Fitting a nanobody to a nematode peptidase

A tryptophan sits in a short loop, with a lysine close by on either side. That loop, a second one bearing an aspartate, and a neighbouring sheet make up most of our site on the peptidase C1A papain C-terminal domain-containing protein of Meloidogyne incognita.

The target: MALTSVGTLGGEANIKSQLENGPVSAAFVVYEDFNAYTDGVYRHVTGKVKGGHAVVIVGYGTATCNGEKVPFWIIRNSWGPKWGKGGFFYIRRGKDECNIETRGIAYATPKI

The starting nanobody: QVQLVETGGGLVQAGGSLRLSCAASGNTFSSYSMGWYRQAPGKQRELVAAIFRSGEMLYADSVQGRFTISRDNAKNAVYLQMNSLTPEDTAVYFCNAERRSSMLSSRYEDYWGQGTQVTVSS

The predicted pose of the binder on its target:
Amino acid sequence: MALTSVGTLGGEANIKSQLENGPVSAAFVVYEDFNAYTDGVYRHVTGKVKGGHAVVIVGYGTATCNGEKVPFWIIRNSWGPKWGKGGFFYIRRGKDECNIETRGIAYATPKI
Amino acid sequence: QVQLVETGGGLVQAGGSLRLSCAASGNTFSSYSMGWYRQAPGKQRELVAAIFRSGEMLYADSVQGRFTISRDNAKNAVYLQMNSLTPEDTAVYFCNAERRSSMLSSRYEDYWGQGTQVTVSS
Repeated sequence: MALTSVGTLGGEANIKSQLENGPVSAAFVVYEDFNAYTDGVYRHVTGKVKGGHAVVIVGYGTATCNGEKVPFWIIRNSWGPKWGKGGFFYIRRGKDECNIETRGIAYATPKI
Repeated sequence: QVQLVETGGGLVQAGGSLRLSCAASGNTFSSYSMGWYRQAPGKQRELVAAIFRSGEMLYADSVQGRFTISRDNAKNAVYLQMNSLTPEDTAVYFCNAERRSSMLSSRYEDYWGQGTQVTVSS
């Protein structure tokens, strides 16, 4: 008999494993340069902290840019001030970018 | 306003191929990032592939190496070539166009087609 509870363990490898069972709740630190993000795979380069934002990790993939592989998470916006319903964005995977892999991680997990 | 119409869906045997097309109406097609998303019964809509204004392409891990996204700005169209299909690829596939100055801007534009059904039988 499988029971479920809320798991909170983060990290790239565990999040990838948990995505096989469904989406993973998370949050990330929003920096000023996120305002300039319009396309591509986001990573923080400049600017001060603006706050945190709750999101849902729904998948992952790899982009290729000029022969370089760039791992990313597929993020679905949740609530928040006009972040776009149904919208997606892409953030670097494997580097705990803006704490996406450690902040507010939550998912359903079988107890047994 | 941008309207998107998907075609090319249907029933196919496992191991087969399909090519989806998305025709866009409206001006400035080349200024949009285009994408294909899919939704299976009981699941949330998920990214399949995207092609940015720069020409950079993204693929979800589950389709990497099997699916190819492309765009033709002269024809206002985006395509998804789907090879080596499995029953797990069964879903409604949606075309998406988006344009924004930032994630926080009220000038975010997000358009979706009505979807086309792809069914892969085993």

All structures and binding effects here come from prediction, and none from experiment. Residues are numbered sequentially along each chain, without an antibody numbering scheme. Each mutant is made from the best nanobody so far, the working design, and compared with it. At the outset, the model cannot place the nanobody reliably on the target.

What happens with p.Ser33Thr/p.Asp110Glu, which adds a carbon to side chains in CDR1 and CDR3?

Result: The pair is expected to hurt and is dropped. Neither design has a trustworthy placement, so contacts cannot tell us why.

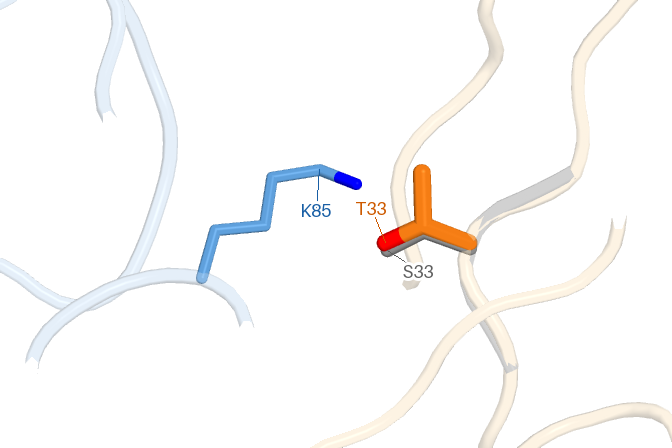
The p.Ser33Thr mutation, with the old binder overlaid on the new pose, shows the old side chain in gray, the new in orange and target Lys85 in blue. In every panel, a dashed line is a polar contact in that particular model; the discussion ignores those that don't recur across predictions.

What about p.Arg53Ser/p.Tyr59Arg, which shifts a positive charge along CDR2?

Result: This mutant is less likely to bind, by the model. Its position is still uncertain, leaving no structural explanation.

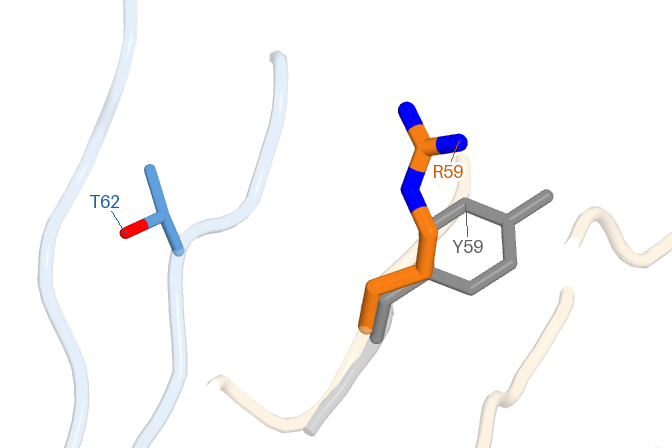
The p.Tyr59Arg mutation is shown with target Thr62.

How does an aromatic ring in CDR3, p.Ser102Phe, fare?

Result: It is predicted to impair binding. Again there is no dependable interface to inspect, and we keep the starting sequence.

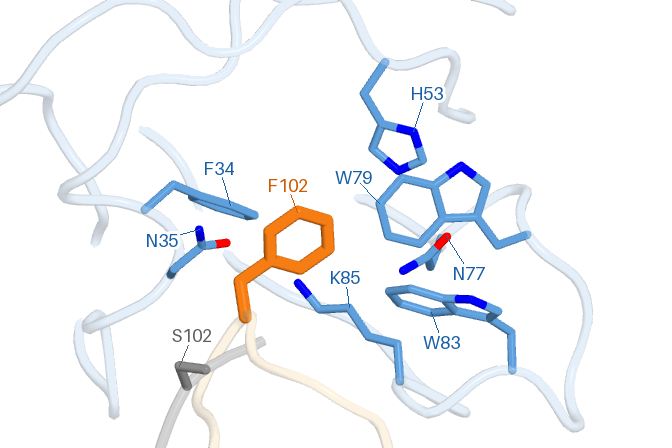
The p.Ser102Phe mutation is drawn with target residues including Phe34, Trp79 and Trp83.

What if CDR2 trades a ring for a flexible chain, in p.Phe52Met?

Result: The mutation is predicted to improve binding greatly, and this becomes the working design. The nanobody now has a credible placement, with its Met52 against target Asp39. Methionine may adapt to this loop where a rigid ring cannot, though we have no reliable earlier contacts for comparison.

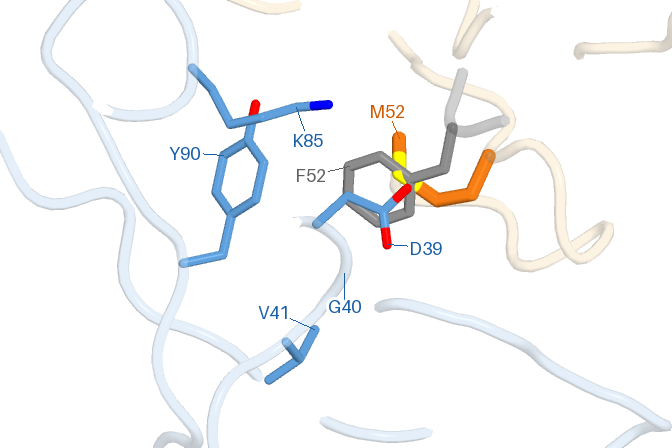
The p.Phe52Met mutation appears with target Asp39, Gly40, Val41, Lys85 and Tyr90.

What follows from p.Tyr59Glu/p.Glu98Asp, adding an acid to CDR2 and shortening one in CDR3?

Result: The pair is predicted to be tolerated, with no clear gain, and is not kept. Binder residue 59 still hydrogen-bonds to target Thr62, backbone to backbone, which needs no particular side chain. Asp98 preserves the glutamate's salt bridge to target Lys85. Elsewhere, binder Gln64 gains a hydrogen bond to target Thr62, while binder Leu47 leaves target Ile74.

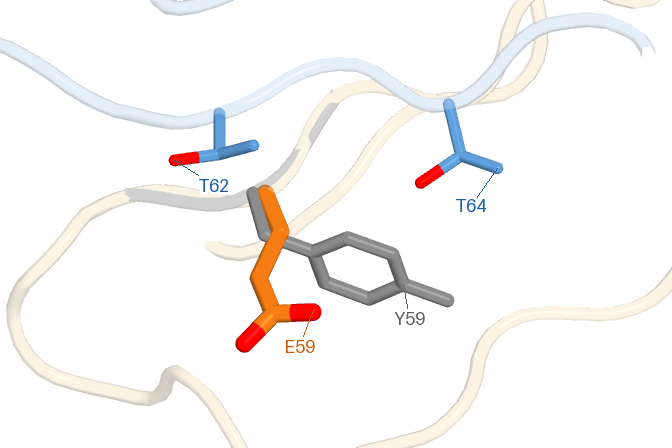
The p.Tyr59Glu mutation is shown with target Thr62 and Thr64.

How does CDR3 respond to p.Glu98His/p.Leu104Gly?

Result: The pair is expected to help, and both mutations join the working design. His98 gives up the salt bridge but stays against target Lys85, and hydrogen-bonds to the backbone of target Thr38. Gly104 loses the leucine's contact with target Asn35. Binder Arg100 exchanges backbone partners on the target, releasing Lys82 and Gly84 and gaining Asn35. The binder's Tyr37 and Leu58 also reach target Tyr90 and Val41, respectively. The interface seems to resettle, but we cannot credit either mutation alone.

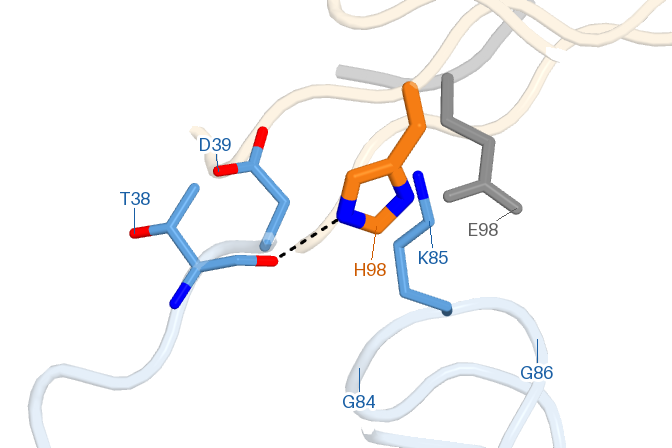
The p.Glu98His mutation is drawn with target Thr38, Asp39 and Gly84 through Gly86.

What do we expect of p.Arg100Lys/p.Tyr108Arg, both in CDR3?

Result: They are predicted to be severely damaging. Arg100 hydrogen-bonds to the target backbone at Asn35, Ala36 and Tyr37, whereas Lys100 merely rests against target Thr38. Arg108 retains the tyrosine's bond to the backbone of target Tyr37, but touches target Lys82 in place of Gly84. Plausibly, lysine's amine cannot replace arginine's broad array of hydrogen-bond donors, although either mutation could contribute.

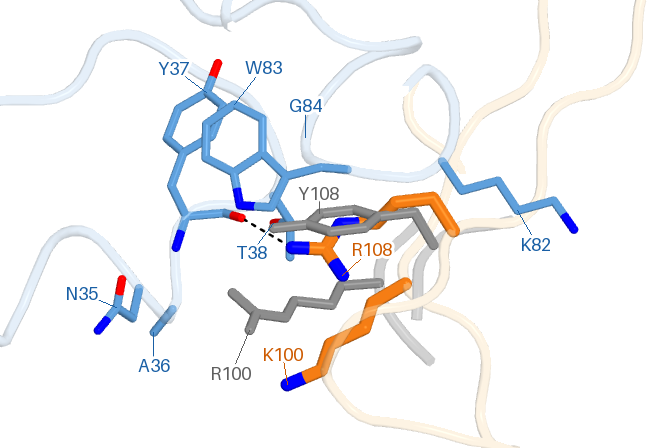
The p.Arg100Lys/p.Tyr108Arg pair appears with target Asn35 through Thr38 and Lys82 through Gly84.

What does removing a CDR3 charge with p.Asp110Ser do?

Result: It is predicted to impair binding. Asp110 only grazes target Gly84 and Gly86, and serine makes no lasting contact. So small a loss hardly explains the outcome; attraction to the lysines of that target loop may matter.

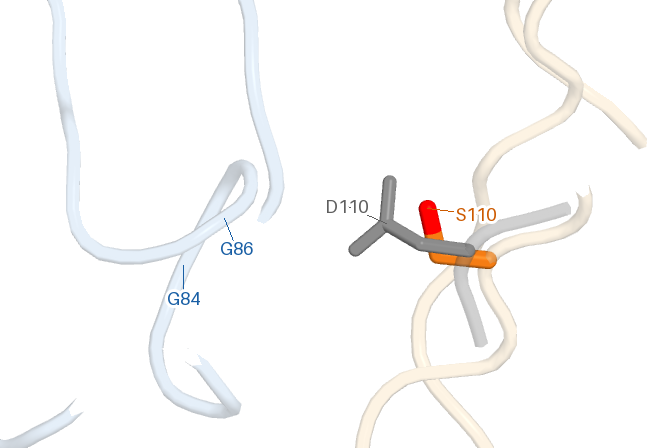
The p.Asp110Ser mutation is shown with target Gly84 and Gly86.

And p.Ser31Thr/p.His98Glu, which alters CDR1 and restores the original glutamate in CDR3?

Result: By the model, this mutant is less likely to bind. Neither side chain at binder position 31 holds on to the target. Glu98 recovers the salt bridge to target Lys85 but forfeits the bond to target Thr38, and binder Arg100 shifts from target Asn35 and Ala36 toward Gly84. This partial reversal suggests that histidine suits the position better, though Thr31 is not ruled out.

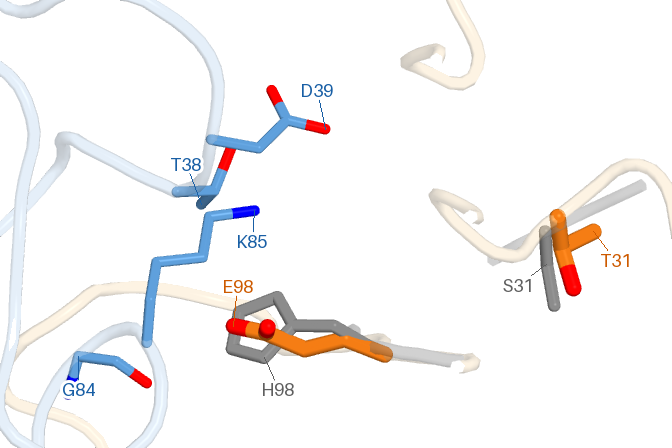
The p.Ser31Thr/p.His98Glu pair is drawn with target Thr38, Asp39, Gly84 and Lys85.

What happens when a small acid enters CDR2 on its own, as p.Tyr59Asp?

Result: Predicted binding is about the same, and tyrosine stays. The main-chain bond to target Thr62 survives, suggesting that the ring is dispensable.

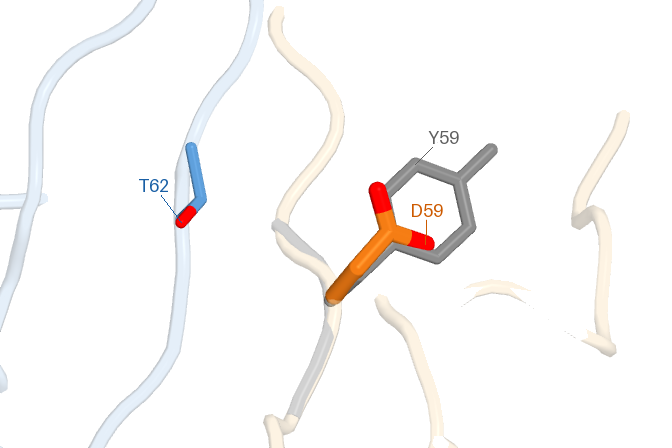
The p.Tyr59Asp mutation appears with target Thr62.

How about p.Ser33Thr/p.Tyr59Met, spanning CDR1 and CDR2?

Result: The pair is expected to hurt badly. Thr33 keeps the serine's hydrogen bond to target Asp39, and Met59 keeps the backbone bond to target Thr62. The losses lie nearby, where binder Glu56 parts from target Ala63 and binder Leu58 from target Val41. Either mutation might be nudging CDR2 out of place.

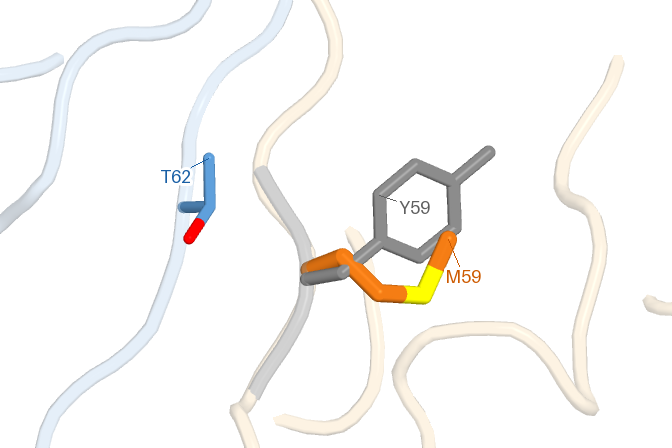
The p.Tyr59Met mutation is shown with target Thr62.

What if a negative charge moves along CDR3, through p.Tyr108Asp/p.Asp110Asn?

Result: The move is predicted to be damaging. Asp108 stays against target Trp83 and Gly84 and bonds to the latter's backbone, but loses target Tyr37 and Thr38. Asn110 turns a glancing contact into hydrogen bonds with the backbone of target Gly84 and Gly86. Meanwhile, binder His98 and Arg100 lose bonds to target Thr38, Asn35 and Ala36. Gains on one side apparently fail to repay losses on the other.

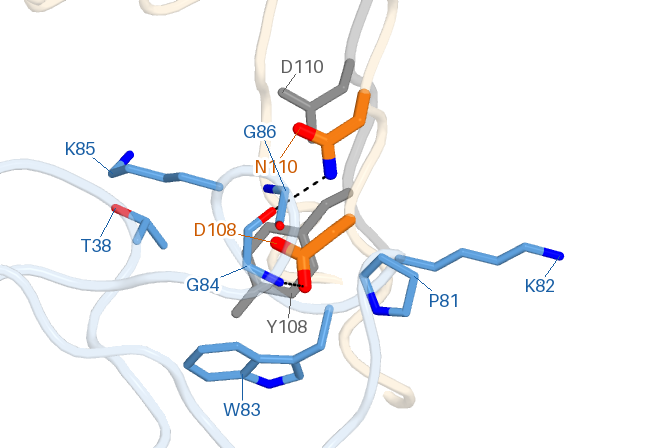
The p.Tyr108Asp/p.Asp110Asn pair is drawn with target Thr38 and Pro81 through Gly86.

What comes of deleting just a hydroxyl in CDR3, with p.Tyr108Phe?

Result: It is predicted to be tolerated, and the working design is unchanged. The hydrogen bond to the backbone of target Tyr37 disappears, while the ring still lies against target Thr38, Trp83 and Gly84. We can infer that the hydroxyl adds little in this design.

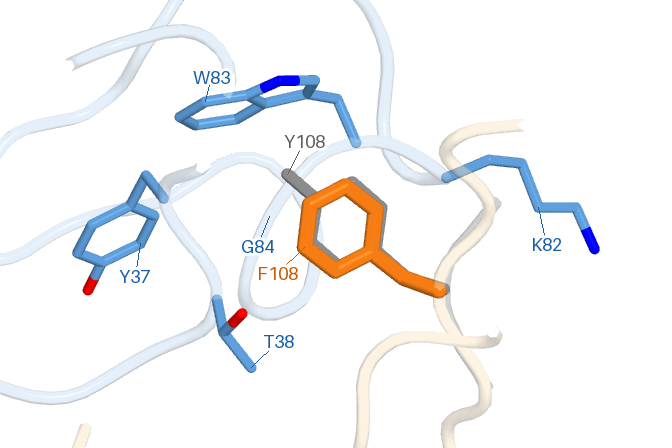
The p.Tyr108Phe mutation appears with target Tyr37, Thr38, Lys82, Trp83 and Gly84.

How does p.Tyr59Arg/p.Tyr108His fare, replacing tyrosines in CDR2 and CDR3?

Result: The model makes this mutant far less likely to bind. Arg59 keeps the backbone bond to target Thr62. His108 retains the ring contacts but hydrogen-bonds to target Lys82 and Gly84 instead of Tyr37, and binder Met52 loses target Gly40. The smaller polar ring or the new charge could be responsible; the contacts do not readily explain so large a drop.

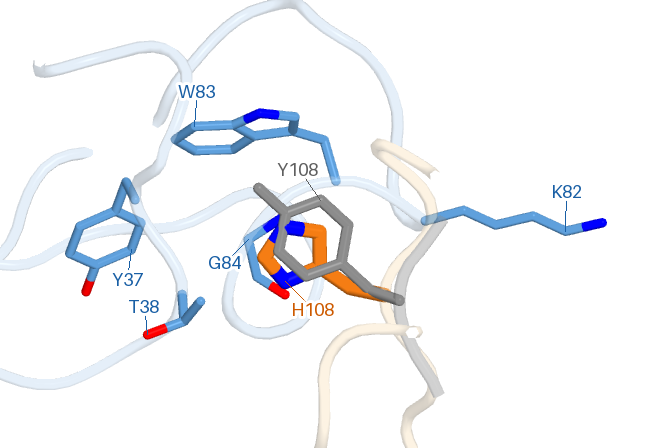
The p.Tyr108His mutation is shown with target Tyr37, Thr38, Lys82, Trp83 and Gly84.

What of p.Ser102Gly/p.Ser105Leu, shrinking one CDR3 serine and enlarging another?

Result: The pair is predicted to be advantageous and is carried forward. Neither serine has a persistent target partner, nor does Gly102, but Leu105 now leans on target Thr38. Binder His98 moves its hydrogen bond from target Thr38 to Asp39, which binder Ser33 releases. Binder Tyr108 reaches target Pro81 and Lys82, while binder Arg100 lets go of target Asn35. Leucine may cover the threonine's methyl group as glycine eases the turn, but their effects are not separated.

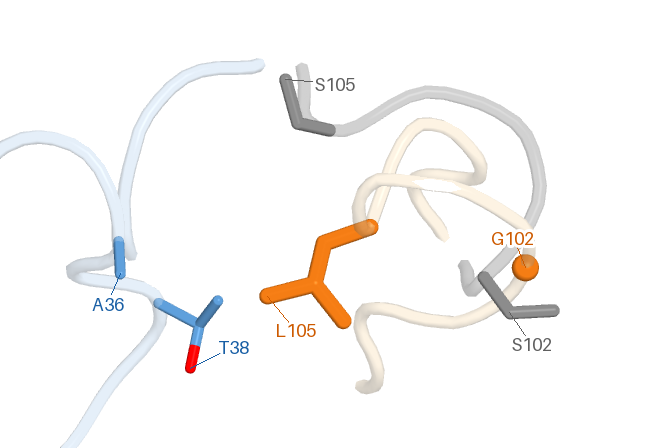
The p.Ser102Gly/p.Ser105Leu pair is drawn with target Ala36 and Thr38, the old binder overlaid on the new pose.

What happens with two aspartates in CDR3, p.His98Asp/p.Ser101Asp?

Result: They are expected to hurt. Asp98 forms a salt bridge with target Lys85 but loses the histidine's hydrogen bonds to target Asp39 and Gly84. Binder position 101 stays unengaged, while binder Tyr37 and Asn96 both lose target Lys85. An acid at 98 may sit poorly so near target Asp39, although Asp101 could share the blame.

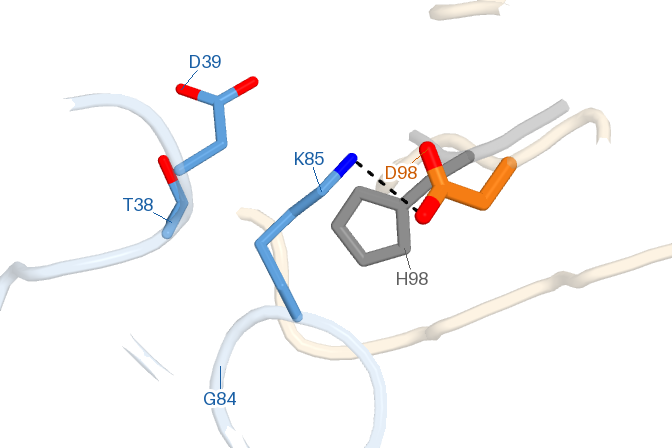
The p.His98Asp mutation appears with target Thr38, Asp39, Gly84 and Lys85.

And opposite charges in CDR2 and CDR3, p.Tyr59Arg/p.Tyr108Glu?

Result: They are predicted to impair binding sharply. Arg59 preserves the backbone bond to target Thr62. Glu108 loses the tyrosine's bonds to target Pro81 and Gly86 and only brushes target Lys82 and Gly84. Binder Tyr37 and Asn96 release target Lys85, and binder Asp61 loses a bond to target Tyr60. Removing the ring may loosen the interface, though Arg59 may also contribute.

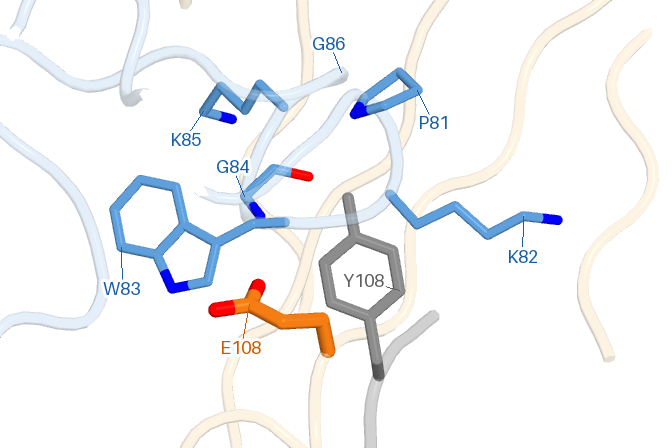
The p.Tyr108Glu mutation is shown with target Pro81 through Gly86.

The best design overall carries p.Phe52Met/p.Glu98His/p.Ser102Gly/p.Leu104Gly/p.Ser105Leu. By the model, it is far more likely to bind than the starting nanobody, and its interface is confidently predicted.

Its sequence: QVQLVETGGGLVQAGGSLRLSCAASGNTFSSYSMGWYRQAPGKQRELVAAIMRSGEMLYADSVQGRFTISRDNAKNAVYLQMNSLTPEDTAVYFCNAHRRSGMGLSRYEDYWGQGTQVTVSS

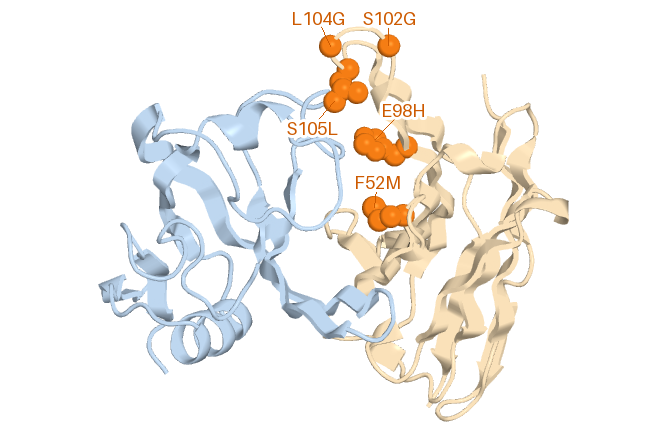
The whole final complex shows the target in pale blue, the binder in pale orange and the side chains that differ from the start as orange spheres.

So what does this target want? The predictions favor a binder that pairs its backbone at 57, 59 and 61 with the target strand at Thr64, Thr62 and Tyr60, while hydrophobic binder Leu47 and Leu58 cover target Phe72 and Tyr90. They favor flexible methionine at 52, against target Asp39 and Gly40, the only gain traced to a single mutation.

In CDR3, they favor histidine at 98 between target Asp39 and Lys85, arginine at 100 and leucine at 105 against target Thr38, tyrosine or possibly phenylalanine at 108 beside the tryptophan loop, and aspartate at 110, which ends up salt-bridged to target Lys85. Glycines at 102 and 104 accompany the predicted gains.

The predictions argue against phenylalanine at 52 and serine at 110. With less certainty, since these come in pairs, they also discourage an acid at 98, lysine at 100, histidine or charged residues at 108, threonine at 33, and arginine or methionine at 59, where acids are tolerated.